# Designing a nanobody against an AlpA family phage regulatory protein

The target is an AlpA family phage regulatory protein from Thermodesulfobacteriota.

Target sequence: MTTHKTTQGKSNEFATPKLLRLRQVLQIIPVSRSTWWSGVRDGRFPRPIKLSIGCTCWRESDVLRLVEGENSTRQTD

Starting nanobody, numbered sequentially along the chain: QVQLQESGGGLVQAGGSLRLSCKASGIILRNYIVTWYRQAPGKERELVALINPGGNEYTVDSVKGRFTISRDNVQNTVYLEMNNLKPEDTAVYYCNALDLKSNRRYWGQGTQVTVSS

Backbone model:
Amino acid sequence: MTTHKTTQGKSNEFATPKLLRLRQVLQIIPVSRSTWWSGVRDGRFPRPIKLSIGCTCWRESDVLRLVEGENSTRQTD
Amino acid sequence: QVQLQESGGGLVQAGGSLRLSCKASGIILRNYIVTWYRQAPGKERELVALINPGGNEYTVDSVKGRFTISRDNVQNTVYLEMNNLKPEDTAVYYCNALDLKSNRRYWGQGTQVTVSS
């Protein structure tokens, strides 16, 4: 067995992404519903995932990236 | 001149508690998304918890129930209360303030938290 002990996180490689509904997104990102959808259309905010009819979600990682920015290191600009 | 200053880090035994503070000057933290990040040696920086201007709080699952973020608007300070600390919580903890409208960001210099077993 040539298991790679290089797996950085335990079981992370098989985890499904955590999904947020719009209400949960707006609890993190302090904008109105209309501002959010405008930003989605304009490409300023991440596109949703439609799981089914009437079930629109966002990846938590994509939403948190708005808070973290393109560079999440300690570097200041 | 905007400054964020973290304090409250240190060495603590596993199961112990610490309260980190992020005190700001030059900005009013209530108007910002204030986020605690941490970075352990050899690992990428990760978001731990945040509090937004509306007072809503978010905490990542790995520390949910153990860490609590809060804001004191009179003292212009955001806290991270860390309970039941584990060695894997060992990291440098950083405070960040983000204004989404202007996309302005400010960082503190970090405070070391070390949890011994």

Every structure and binding outcome here is a prediction from computer modelling, and none has been measured.

## 1. R105V

The starting nanobody is our first template, the best design so far against which a replacement is judged. Its R105, in CDR3, hydrogen bonds to the backbone of target L66 and V67.

Incorporating R105V is predicted to reduce affinity sharply. The model can no longer place the binder with confidence. Valine is short and has no side-chain hydrogen bond donor, so it probably cannot stand in for arginine's long reach to the target backbone.

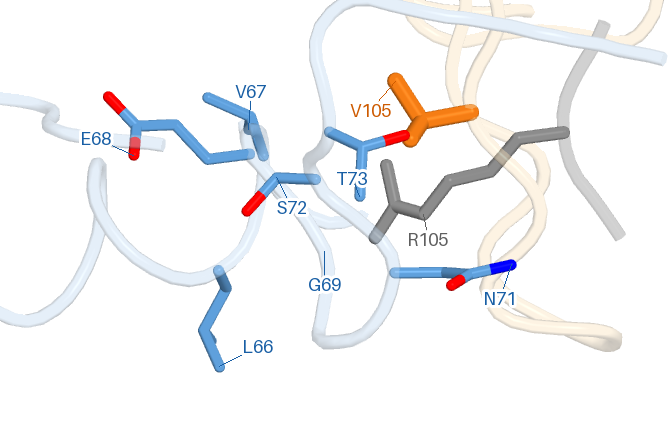
R105V beside target L66, V67, E68 and G69, with the old side chain in gray, the new one in orange and target residues in blue. Here and below, any dashes link polar atoms that lie close in one sampled model; the discussion ignores those that don't recur across predictions.

## 2. G54N/E57I

Binder G54 and E57 both sit in CDR2, and neither keeps a consistent contact with the target.

From what the model says, G54N/E57I likely enhances binding, and this design becomes the template. N54 grazes target P30, I57 makes no lasting contact, and binder L50 loses touch with target I28. These contacts do little to explain the gain, and neither replacement can be credited alone.

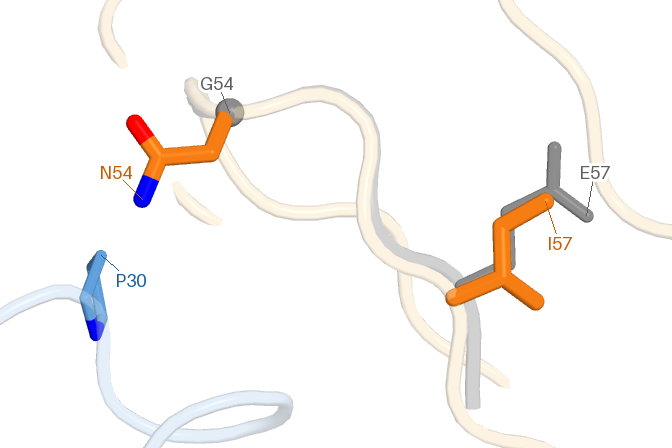
G54N/E57I, shown with target P30.

## 3. N103G

In CDR3, binder N103 has no regular partner on the target.

The binder with N103G is predicted to be comparable to the template, which stays as it is. Glycine makes no contact either, suggesting that the asparagine side chain contributes little.

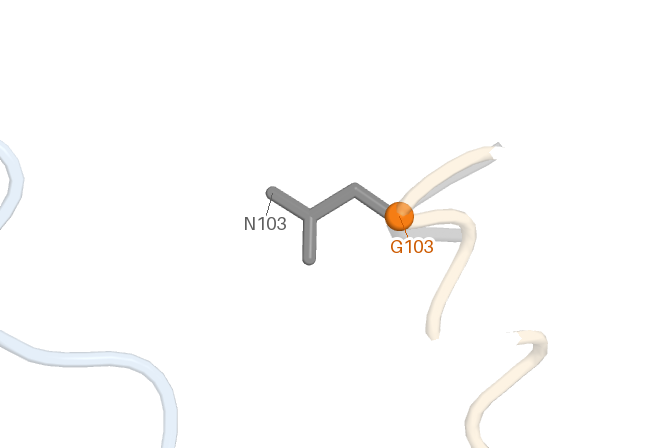
N103G, with no target residue near enough to draw.

## 4. I33W

Binder I33, in CDR1, rests against the ring of target P30.

The I33W variant brings a large predicted loss of affinity, and no reliable model of the complex emerges. Tryptophan often pairs well with proline, but its double ring may simply be too big for the space isoleucine occupies.

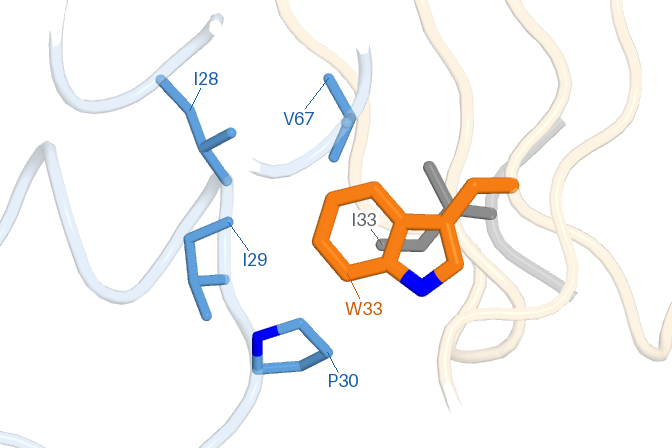
I33W among target I28, I29, P30 and V67.

## 5. I33Y

This design puts tyrosine in place of binder I33, the nonpolar neighbor of target P30.

Benchmarked against the template, I33Y ranks far lower for predicted binding. Again the binder's placement is uncertain. With two aromatic residues faring alike, the likeliest reading is that this spot suits a compact aliphatic side chain.

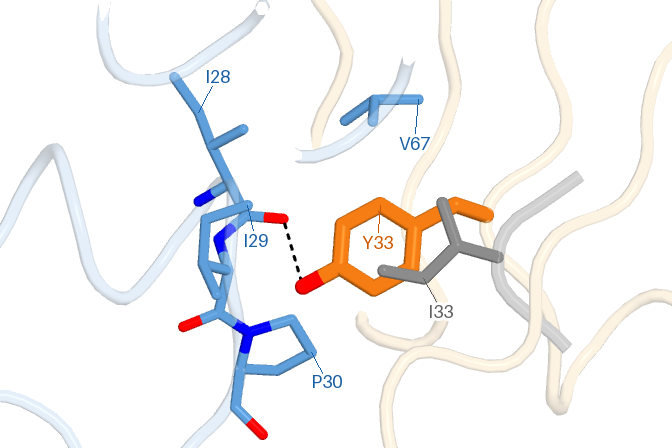
I33Y alongside target I28, I29, P30 and V67.

## 6. S102T

Binder S102 is a CDR3 residue that does not consistently reach the target. Threonine keeps its hydroxyl and adds a methyl group.

With S102T, the binder is expected to bind about as strongly as the template, and the replacement is not kept. T102 also stays clear of the target, so the methyl apparently has nothing to engage.

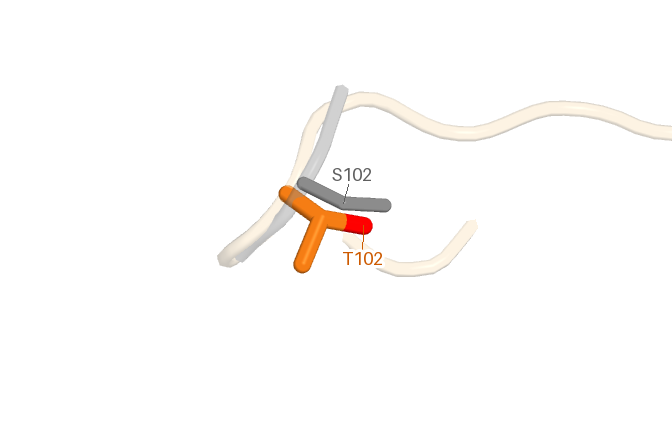
S102T, with no target residue within drawing range.

## 7. N31Y

Binder N31, in CDR1, makes no sustained contact, and here it gives way to the much larger tyrosine.

Incorporating N31Y is predicted to leave affinity essentially unaltered, so the template stands. The ring finds no partner on the target. Bulk is probably harmless here because the position, unlike nearby binder I33, lies outside the interface.

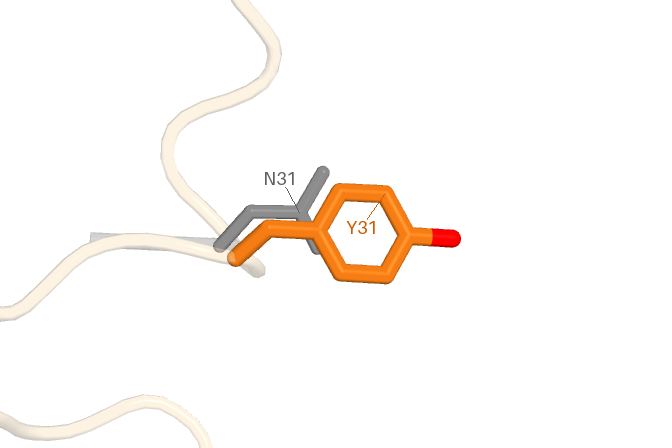
N31Y, with no target residue close enough to show.

## 8. T35I/R105K

Binder T35, in CDR1, only brushes target V67, while binder R105 hydrogen bonds to that residue's backbone.

From what the model says, T35I/R105K likely diminishes binding a great deal. I35 makes fuller contact with V67, and K105 bonds to the backbone of target E68 instead. Binder L50 trades target V67 for I28, and binder Y58 loses its packing against target E60 and L64.

Isoleucine may crowd its neighbors, or lysine may be a poor substitute for arginine's broad guanidinium group despite sharing its charge. This design cannot separate the two.

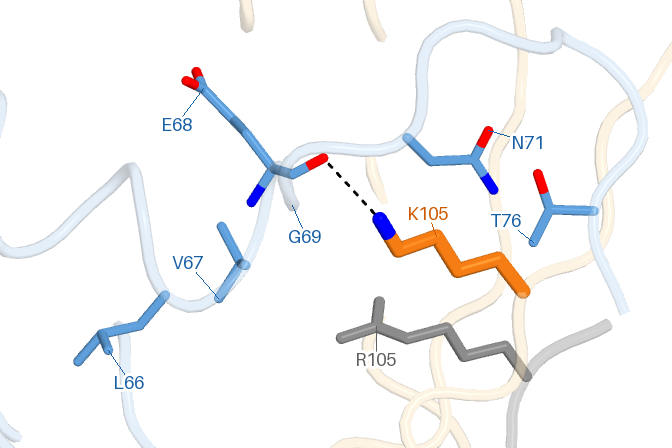
R105K near target L66, V67, E68 and G69.

## 9. L100F

Binder L100, in CDR3, makes only glancing contact with target I29, P30 and L66.

The binder with L100F is predicted to be stronger than the template, and takes its place. F100 nestles against target I29, P30, V31, F45 and L66, while binder L50 regains target I28. The broad, flat ring probably covers a hydrophobic patch that leucine could only skim, shielding more nonpolar surface from water.

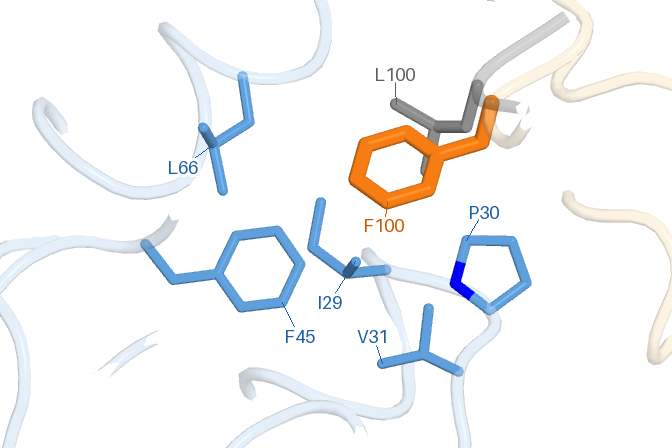
L100F with target I29, P30, V31, F45 and L66.

## 10. N52W

Binder N52, in CDR2, hydrogen bonds to the backbone of target Q27 and lies against target P30.

For N52W, the prediction is a steep loss of affinity. Tryptophan bonds to the backbone of target I28 and meets I29 and P30, but the whole binder shifts. Binder L47 picks up target E68, while binder I33 and P53 lose target P30 and binder L50 loses target I28. The large ring seems to make room for itself at its neighbors' expense.

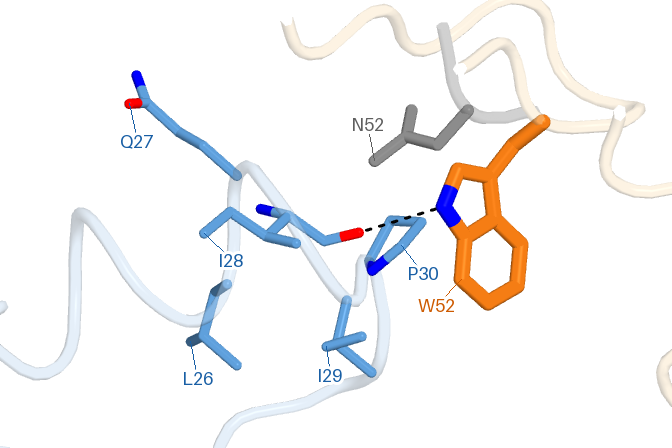
N52W next to target L26, Q27, I28, I29 and P30.

## 11. Y58L/R105Y

Binder Y58, in CDR2, lies against target I28, E60 and L64 and hydrogen bonds to E60. Binder R105 holds the backbone of target V67.

Set against the template, Y58L/R105Y ranks much lower for computed binding. L58 keeps I28 and L64 but loses E60. Y105 leaves V67 for target N71 and R74, hydrogen bonding to the latter. The binder moves, and its N56 gains a bond to the backbone of target Q27.

The new contacts apparently do not make up for the lost polar anchors, though the cost cannot be divided between the replacements.

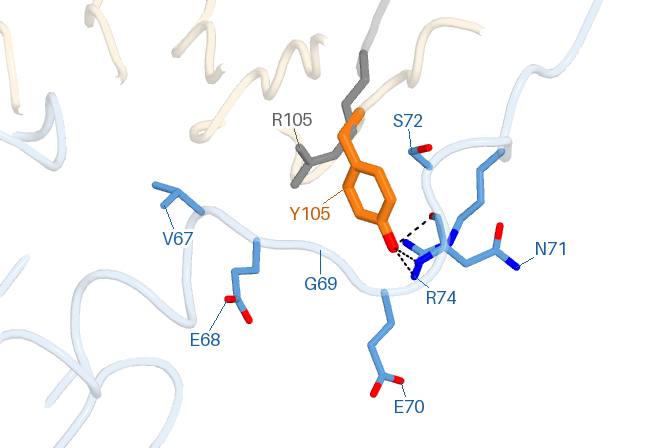
R105Y with target V67, E68, N71 and R74.

## 12. Y58H

Here histidine replaces binder Y58, which touches target I28 and L64 and both contacts and hydrogen bonds to target E60.

The Y58H binder is expected to bind roughly as strongly as the template, so tyrosine stays. H58 preserves all of those interactions, and binder L47, in the framework, gains target L64 and E68. A flat ring with a hydrogen bond donor appears to be what matters, and both residues supply one.

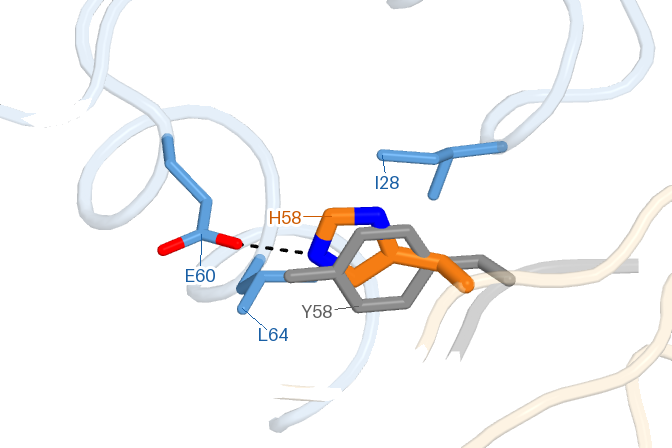
Y58H with target I28, E60 and L64.

## 13. N52D

Binder N52 touches target P30 and bonds to the backbone of target Q27. Aspartate has nearly the same shape but carries a negative charge.

Incorporating N52D is predicted to cut affinity severely. The hydrogen bond disappears, leaving D52 only loosely in touch with target L26, Q27, I28 and P30, although binder L47 gains target L64. Aspartate lacks the amide NH₂ that can donate to a backbone carbonyl, and its charge is costly to bury. Together with N52W, this suggests the position needs a small, neutral donor.

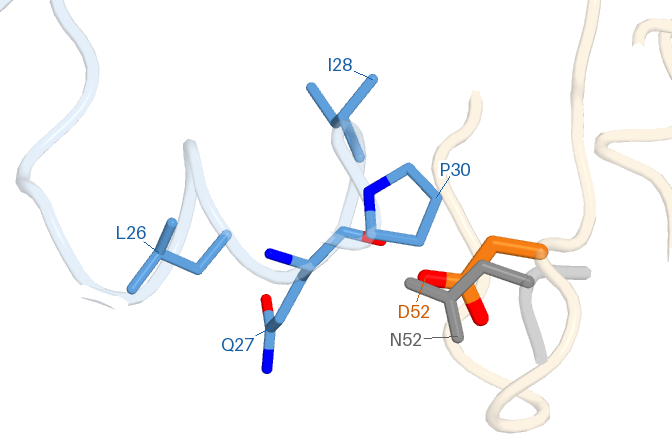
N52D beside target L26, Q27, I28 and P30.

## 14. R105D

This replacement reverses the charge of binder R105, the hydrogen bond partner of target V67's backbone.

According to the model, R105D likely weakens binding drastically, and it yields no trustworthy binding position. Target L66 and V67 lie near the end of a helix, where exposed carbonyls typically welcome donors and positive charge. Aspartate offers neither and may also be repelled by target E68.

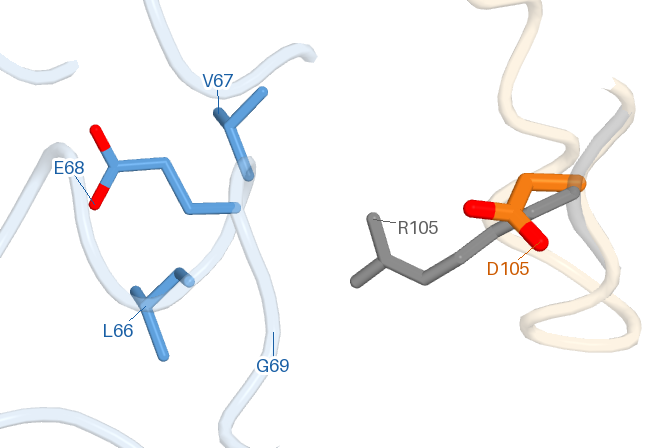
R105D laid onto the template's pose, with target L66, V67, E68 and G69.

## 15. N56T

Binder N56, in CDR2, leans against target Q27.

The binder with N56T is predicted to be weaker than the template. T56 keeps the contact and even adds a hydrogen bond to the Q27 backbone, so the contacts do not explain the drop. Threonine branches close to the main chain, which might strain this part of the loop.

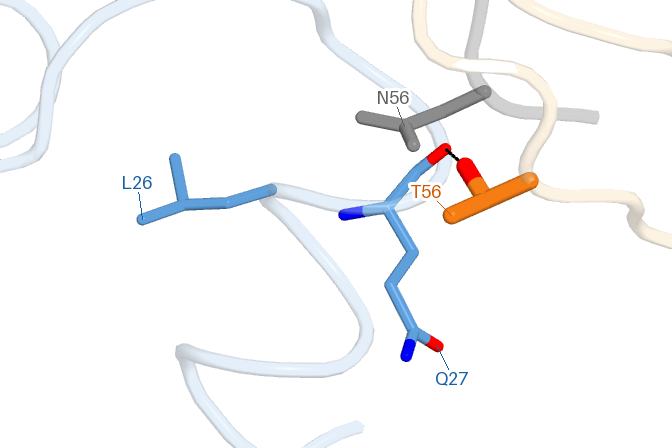
N56T with target L26 and Q27.

## 16. P53Y

Binder P53, in CDR2, sits against target P30.

The P53Y variant gives a predicted loss of affinity. Y53 still meets P30, and binder L47 gains target E68, so no missing contact accounts for the result. Proline restricts the backbone and may help hold neighboring binder N52 in position, a job tyrosine would do less well.

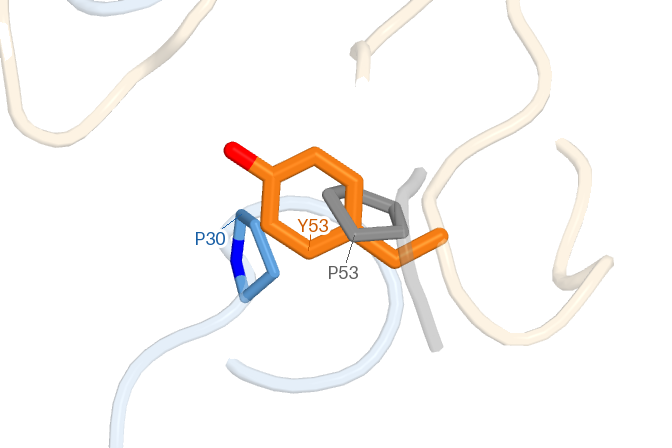
P53Y next to target P30.

## 17. N56G

Glycine removes the side chain of binder N56, which rests on target Q27.

Compared with the template, N56G ranks higher for predicted binding and becomes the new template. G56 only just reaches Q27, so the gain is unlikely to come from direct contact. Glycine can adopt backbone angles that are awkward for other residues, especially branched ones. A loop that needs this freedom would also explain the result for threonine.

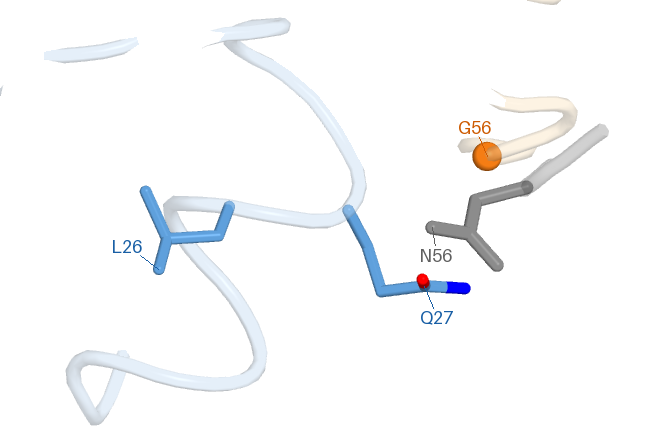
N56G with target L26 and Q27.

## 18. N103G/R104A

Neither binder N103 nor R104, both in CDR3, holds a persistent contact with the target.

The N103G/R104A binder is expected to bind about as well as the template, and is not carried forward. The smaller residues make no contacts either. Since N103G alone was also neutral, R104 seems dispensable, in contrast to the arginine right after it.

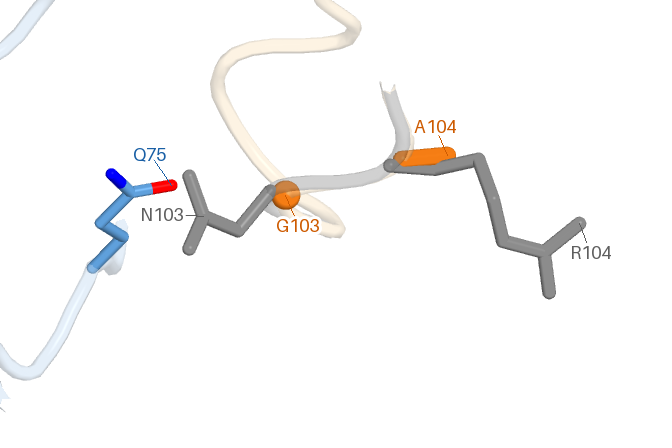
N103G/R104A, with the old binder laid onto the new pose and target Q75 drawn.

## 19. Y58Q

Glutamine replaces binder Y58, exchanging the ring that meets target I28, E60 and L64 for a flexible polar chain.

Incorporating Y58Q is predicted to reduce affinity greatly. Q58 still touches I28 and hydrogen bonds to E60, but the packing against E60 and L64 is gone, and binder N52 loses target P30. Given that histidine was tolerated, the hydrogen bond seems insufficient without a ring to fill the space.

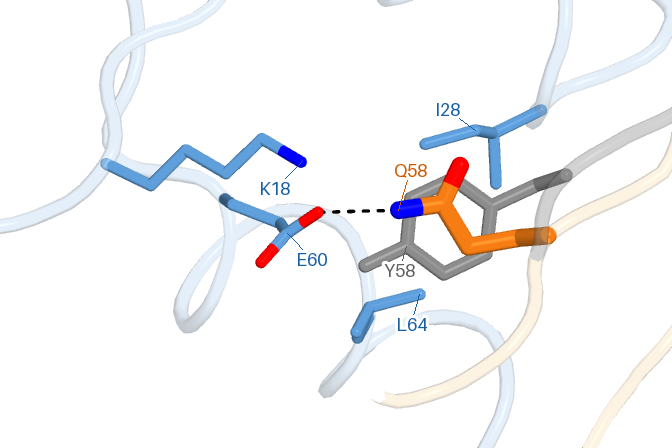
Y58Q with target K18, I28, E60 and L64.

## The final design

The best design overall is design 17, which carries G54N/N56G/E57I/L100F. Its predicted binding is far better than that of the starting nanobody, and its interface is modelled with confidence.

Final sequence: QVQLQESGGGLVQAGGSLRLSCKASGIILRNYIVTWYRQAPGKERELVALINPNGGIYTVDSVKGRFTISRDNVQNTVYLEMNNLKPEDTAVYYCNALDFKSNRRYWGQGTQVTVSS

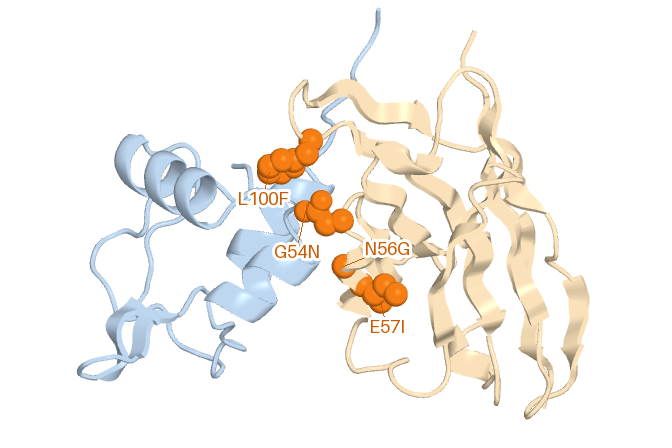
The whole final complex, with the target in pale blue, the binder in pale orange and side chains that differ from the start as orange spheres.

## What this target wants from a binder

The predictions favor nonpolar cover for the target surface around I28, P30 and V67. Binder position 100 does better with phenylalanine than leucine, reaching target I29, P30, V31, F45 and L66. Position 33 suits a compact isoleucine against target P30 and V67, and position 53 prefers proline to tyrosine. Binder L50 and L98 add to the cover, while framework Y37 and L47 meet target E68 and framework D61 forms a salt bridge with target K18, though none of those was varied.

The favored polar anchors are specific. Binder 52 wants a small neutral amide for the backbone of target Q27 and I28. Binder 105 does best as arginine, bonded to the backbone of target V67. Binder 58 wants a ring that can also donate a hydrogen bond to target E60, either tyrosine or histidine. Glycine is favored at binder 56, and N54 and I57 are supported only as a pair.

The predictions argue against aromatics at binder 33, bulk or negative charge at 52, threonine at 56, glutamine at 58, and giving up R105. The replacements tried at binder 31 and 102 to 104 make little difference. Extra contacts appear worthwhile only when the existing anchors and loop shape survive.